Q: The target is a 2OG-Fe(II) oxygenase from Pseudomonadota.

Target sequence: MVGVDTNFTELVSEQYAQAFLNGRLHEFAHKDPYPFAFLENFWRAEFYEQLSKAKPSLNTHYVPDSDPNTGIFFEPFDFEPFVKLVYGKTFRSFLASLLGHSTFVRPLESYPQLRTMKSGSSGLAIHNDADAPYNGVAFFNLNDAWKVEDGGELVIWQKVGEARFRKRFEFAPRGNSLSVMLLSQQSYHSVNKSRGEWVRSNILVEAQFE

Starting minibinder: EEEVKVKEKSKSKKKKKKSIKKILKKAFSKLMSKKYKKKKKKMDGDITEDDIADLMYKTLKELKSMDIDEIIDEVLKE

Predicted starting complex, target first:
């Protein structure tokens, strides 16, 4: 029994919990083209069900944060078990271990966000988020009924020249998947356009790694 | 192997775009700062990480209970 938060490791799928406790979690991450990870079936099913049920409907207090073609909406995600879990010491250690860093520092002005992308969204063009006031992001996907024809995939790019990029990875935003990226001048990624009648949803947690 | 060429078109002044996301983050920061200072004044010790998580949860609940006008007012007041 280690001095870490045992509640967190009991909520995460066995393979990731064991890898974390054994110091091998970084084996699930990529270093090329930049540090990132994409983990399928992240939470144990019972906890994921609670998260999925806690996803509120968009209400009248939210407006799009982006142009109408992209159609991103957001709201604070205030499901107490999740909020307290992801701002705890063990979760910070987990993300740091995953990307091979020693510490994770969460900015005081950062909170979990439920982010949605409208049906039929044009997606997000290639960008790196290097201007952000934080250097890491974690997206916990909630798209339980995702199908291959739905689009909305996360694409990881390698910059190979001025304004030239090579596709390296493409990940389906399936429910209960987790993407984590270390943000830098090289952290290029995009989101493919979505098709059909579905709303692309995830919980965003912003991070600062050292 | 698939490569794409991306056109660069950022000749416009790239700021000036206010978003509700930035307003929400400013409101959260101000509310959180108030709660943190209040908590620190009542304690003659260290604020633990559990205390911070609790303050963040309470701040999120407060923020979510506000309408957009209240949020804007919070950002604008001194």

A: All structures and binding outcomes here are computed predictions, not measurements.

Q: In the first round, does the binder with Glu2Asp+Ile52Val bind less or more avidly than the starting design?

A: About equally avidly, by prediction, so the start remains the baseline. The shorter Asp2 keeps Glu2's backbone hydrogen bond with target Lys167 but loses the packing and salt bridge, which therefore seem dispensable. Binder position 52 has no lasting target contact as either residue.

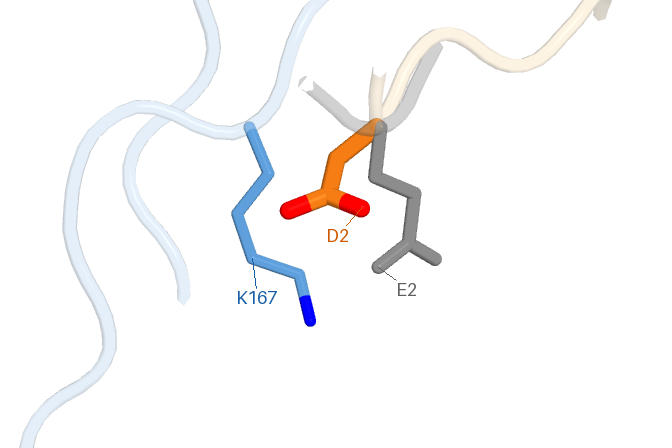
Glu2Asp beside target Lys167, with the old side chain gray, the new one orange and the target blue. These views use one predicted model apiece and draw its polar contacts as dashes; the text goes by what most predictions agree on, which may be fewer bonds.

Q: Where does Leu60Val land relative to the baseline?

A: Above it in predicted binding, and it becomes the baseline. In the binder's second helix, Leu60 rests against target Val83 and Tyr111, whereas Val60 meets target Asp78. A smaller side chain may let the helix sit better, though the contacts alone don't explain the gain.

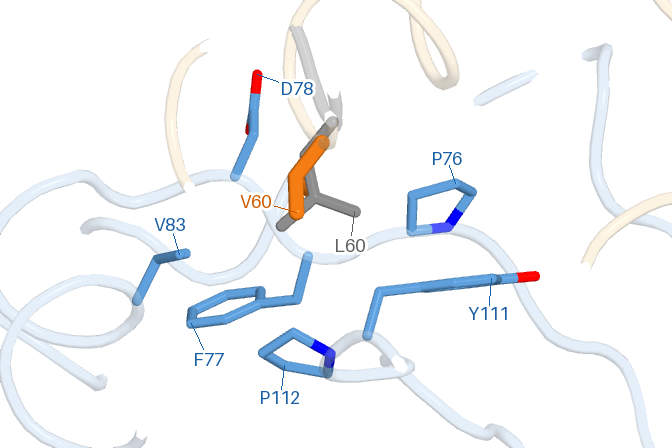
Leu60Val among target Asp78, Val83 and Tyr111.

Q: Characterise the binding outcome of Ala53Val.

A: Predicted binding improves, and the replacement is kept. Ala53, also in the second helix, touches target Lys84; valine reaches target Tyr87 as well, probably filling spare room with nonpolar surface. Binder Leu24, Met56 and Val60 also gain contacts with target Tyr111, Arg106 and Tyr87, respectively, and binder Asp54 no longer lies near the like charge of target Glu80.

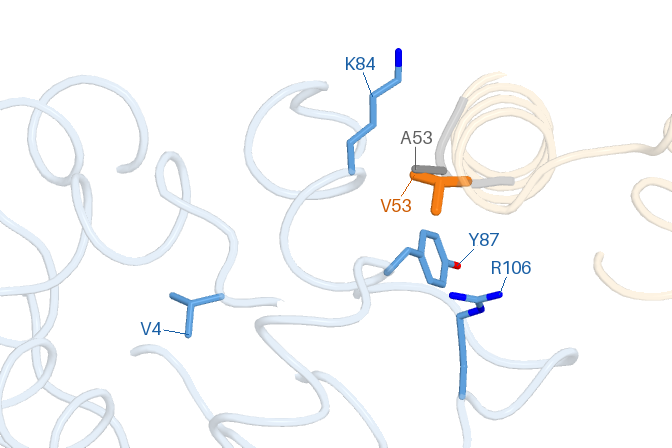
Ala53Val with target Lys84, Tyr87 and Arg106.

Q: Tell me plainly whether Glu2Leu+Lys25Phe helps or harms binding.

A: It harms predicted binding, so the baseline stands. Leu2 gives up the backbone hydrogen bond and salt bridge to target Lys167 and only grazes that strand. In the binder's first helix, Phe25 trades a salt bridge with target Glu206 for packing against target Glu109, Ser110 and Tyr134. Binder Lys17 also loses its bridge to target Asp65. An uncharged ring may suit this acidic patch poorly, but either replacement could be responsible.

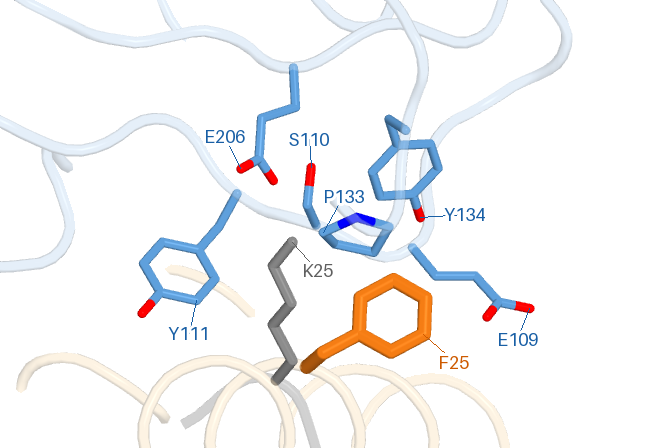
Lys25Phe near target Glu109, Ser110, Tyr134 and Glu206.

Q: Does the Leu63Tyr variant bind less or more avidly than the baseline?

A: Far less avidly in the prediction, and it is dropped. Leu63, in the second helix, lies against target Pro76 and Tyr111, while tyrosine retains only Pro76. Binder Val6, Lys17 and Leu24 also lose their respective contacts with target Ile126, Asp65 and Tyr111. Such scattered losses suggest that the larger ring shifts the whole binder.

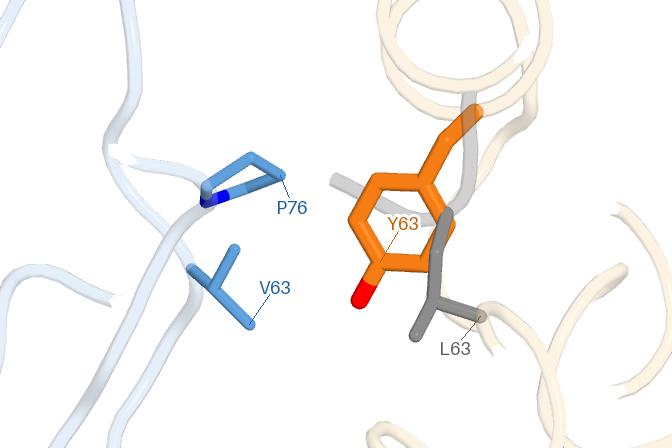
Leu63Tyr near target Val63 and Pro76, with the old binder laid onto the new pose.

Q: Where does Val6Leu+Val60Ile land?

A: Far below the baseline in computed binding, so neither is kept. Leu6 preserves the binder loop's packing against target Ile126 and Phe165 and its backbone hydrogen bond to target Ala163. Ile60 keeps target Asp78 but exchanges Tyr87 for Val83 and Tyr111, the earlier leucine's partners. Binder Leu24 and Lys17 again lose target Tyr111 and Asp65. Extra bulk at 60 is a plausible cause, though this round doesn't isolate it.

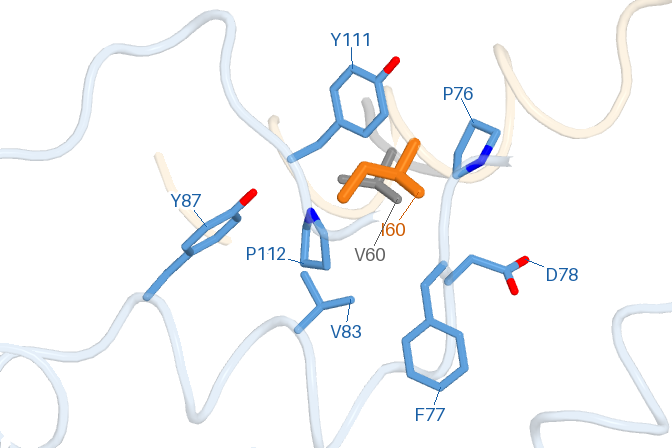
Val60Ile among target Asp78, Val83, Tyr87 and Tyr111.

Q: Characterise the outcome of Lys21Glu+Lys25Arg.

A: Modelled binding improves, and both first-helix replacements join the baseline. Lys21 puts a positive charge close to target Arg115. Glu21 turns that repulsion into a salt bridge, still touches target Phe74 and adds target Pro64. Arg25 maintains the bridge to target Glu206, while binder Ile20 loses target Val63. The charge reversal looks the likelier source of the gain, but the two changes come together.

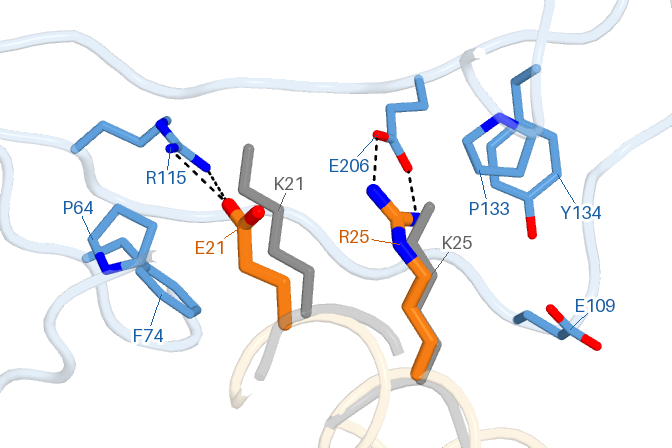
Lys21Glu+Lys25Arg with target Pro64, Phe74, Arg115 and Glu206.

Q: Does Glu2Tyr help or harm?

A: Neither, really, in predicted binding, and the baseline stays. Tyr2 loses all of glutamate's contacts with target Lys167 and merely brushes target Trp157 and Phe165. Even the backbone hydrogen bond at this near-terminal position seems to matter little, which points toward Phe25 as the trouble in Glu2Leu+Lys25Phe.

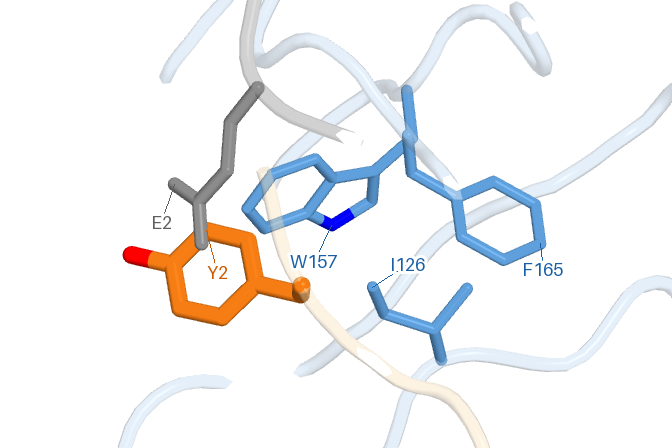
Glu2Tyr near target Trp157 and Phe165, with the old binder laid onto the new pose.

Q: Is binding less or more avid with Ile68Tyr?

A: It is predicted to be about equal, so isoleucine remains. Ile68, in the binder's third helix, leans on target Tyr62. Tyr68 hardly reaches that ring, but binder Ile71 now does, perhaps making up the difference.

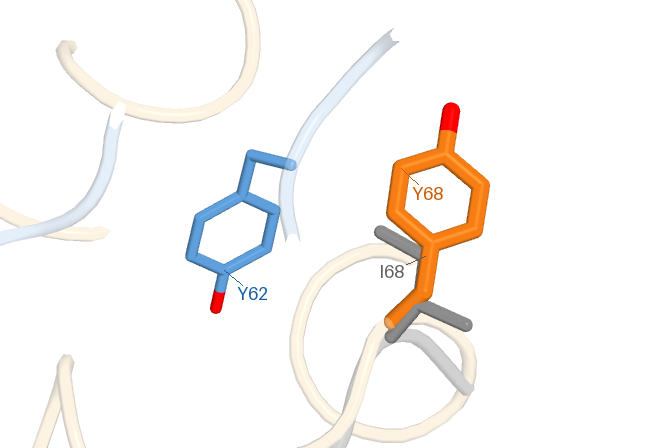
Ile68Tyr beside target Tyr62.

Q: Where does Tyr57Arg land relative to the baseline?

A: Far below it in expected binding, and it is discarded. From the second helix, Tyr57 lies across target Glu80, Val83 and Lys84. Arginine keeps only Glu80, forming a salt bridge with it, while binder Asp54 loses its bridge to target Lys84. The new charge pair apparently cannot replace the ring's broad packing and that neighbouring bridge.

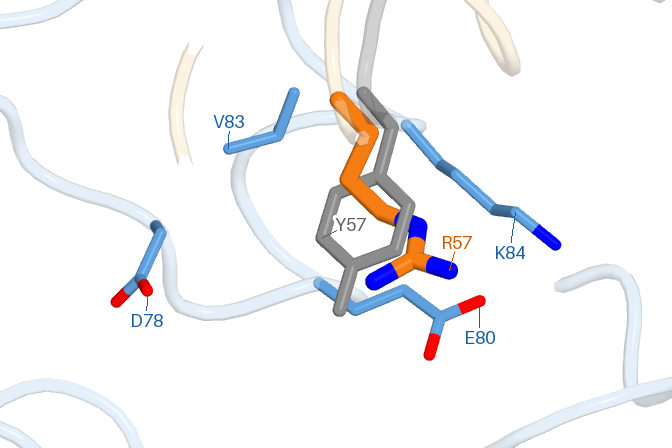
Tyr57Arg with target Glu80, Val83 and Lys84.

Q: Characterise the outcome of Ser19Lys+Val60Tyr.

A: Predicted binding is greatly impaired, and the baseline holds. Beforehand, the binder's loop residue Ser19 touches target Asp65, and its Val60 touches target Asp78 and Tyr87. The variant cannot be placed reliably on the target, so its contacts are unknown. Crowding by tyrosine would fit the other results at 60, but Lys19 may contribute.

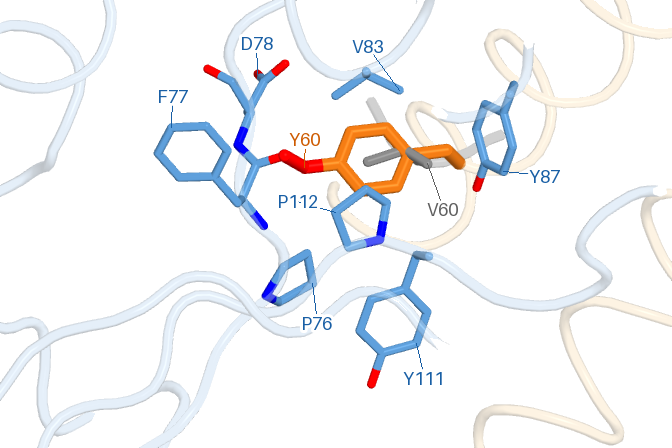
Val60Tyr with target Asp78, Val83, Tyr87 and Tyr111.

Q: Tell me plainly whether Glu3Met helps or harms.

A: Neither, by prediction, so it isn't carried forward. Both residues, on the binder's short strand, lie against target Arg166. That suggests a negative charge isn't needed there in this baseline.

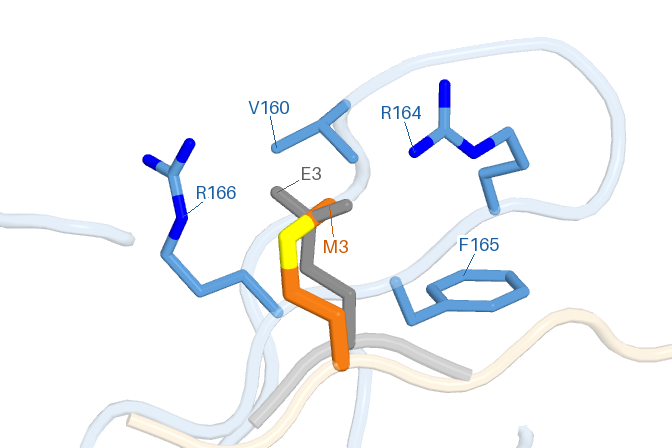
Glu3Met near target Arg164, Phe165 and Arg166.

Q: Does the Arg25Tyr+Met56Tyr variant bind less or more avidly?

A: Far less avidly, as modelled, so neither replacement is kept. Tyr25 rests against target Glu109 and Tyr111 but offers target Glu206 a hydrogen bond in place of the salt bridge. In the second helix, Tyr56 keeps target Tyr87 and swaps Arg106 for Leu108, while binder Val60 loses Tyr87. The missing charge at 25 echoes Phe25, though added bulk at 56 could also be responsible.

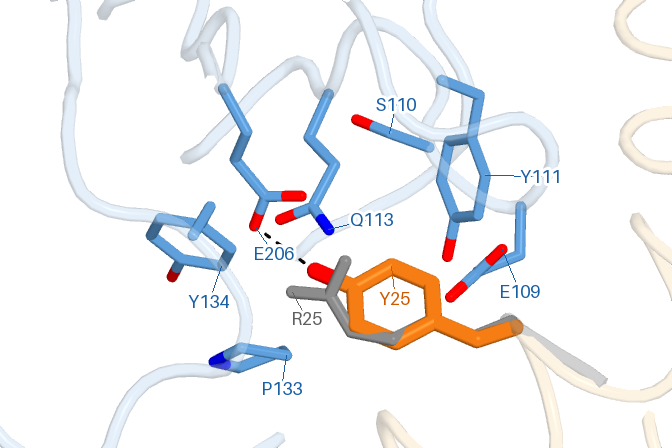
Arg25Tyr near target Glu109, Tyr111 and Glu206.

Q: Where does Lys13Gly+Lys17Arg land?

A: On par with the baseline in predicted binding, and both lysines stay. Neither of these binder loop residues holds a lasting target contact in the current baseline, and Gly13 makes none either. Arg17 approaches the like charge of target Arg115 without evident cost, perhaps because the loop can adjust.

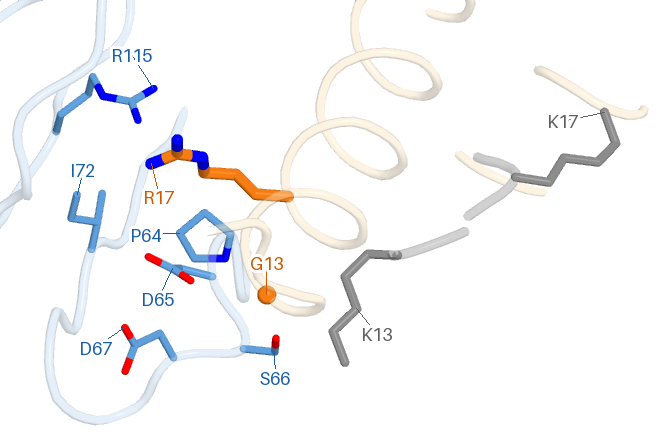
Lys13Gly+Lys17Arg near target Asp65 and Arg115, with the old binder laid onto the new pose.

Q: Characterise the binding outcome of Glu21Ser+Met56Ile.

A: Computed binding is impaired, and the pair is dropped. The short Ser21 loses the salt bridge to target Arg115 and the contact with Pro64, only skimming target Phe74 and Gln113. Ile56 keeps methionine's partners, target Tyr87 and Arg106, although binder Val60 loses Tyr87 and binder Ile20 regains target Val63. Losing glutamate's contacts is a plausible cause, but Ile56 cannot be ruled out.

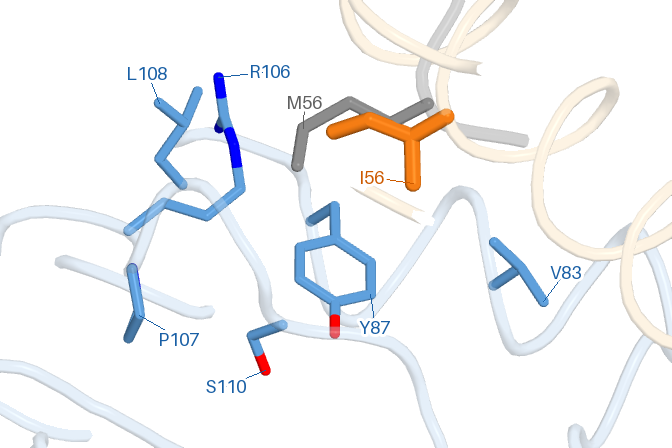
Met56Ile with target Tyr87, Arg106 and Leu108.

Q: Which design is best overall?

A: The one carrying Lys21Glu+Lys25Arg+Ala53Val+Leu60Val. It is predicted to bind far better than the start, and its interface is modelled with confidence.

Final sequence: EEEVKVKEKSKSKKKKKKSIEKILRKAFSKLMSKKYKKKKKKMDGDITEDDIVDLMYKTVKELKSMDIDEIIDEVLKE

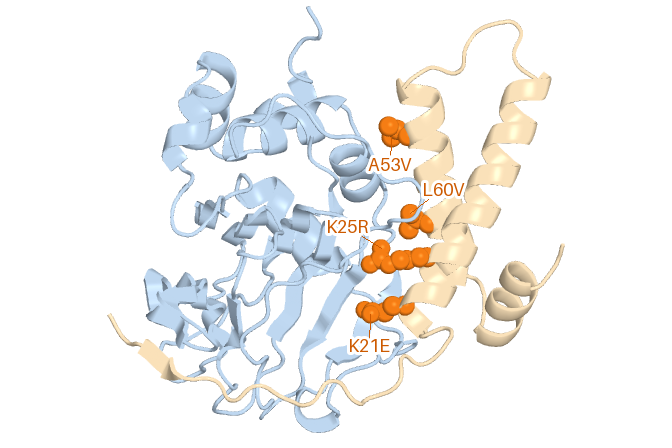
The whole final complex, with the target pale blue, the binder pale orange and the side chains that differ from the start as orange spheres.

Q: What does this target want from a binder?

A: The predictions favor a closely fitted second helix. That means valine at binder positions 53 and 60, both against target Tyr87, tyrosine at 57 across target Glu80, Val83 and Lys84, and leucine at 63 against target Pro76 and Tyr111. Methionine is the safest choice at 56, though its alternatives appear only in paired replacements.

On the first helix they favor complementary charges: glutamate at 21 for target Arg115, and a positive side chain at 25 for target Glu206. Nearby, binder Ile20, Leu24 and Phe28 supply nonpolar packing around target Phe74 and Tyr111. Binder Val4 and Val6 add backbone hydrogen bonds along the edge of a target strand, while positions 2, 3, 13, 17, 52 and 68 tolerate the replacements tried.

The predictions argue against tyrosine at 63 and arginine at 57. Less certainly, since much of the evidence comes from pairs, they also discourage side chains larger than valine at 60, aromatic rings at 25 and serine at 21.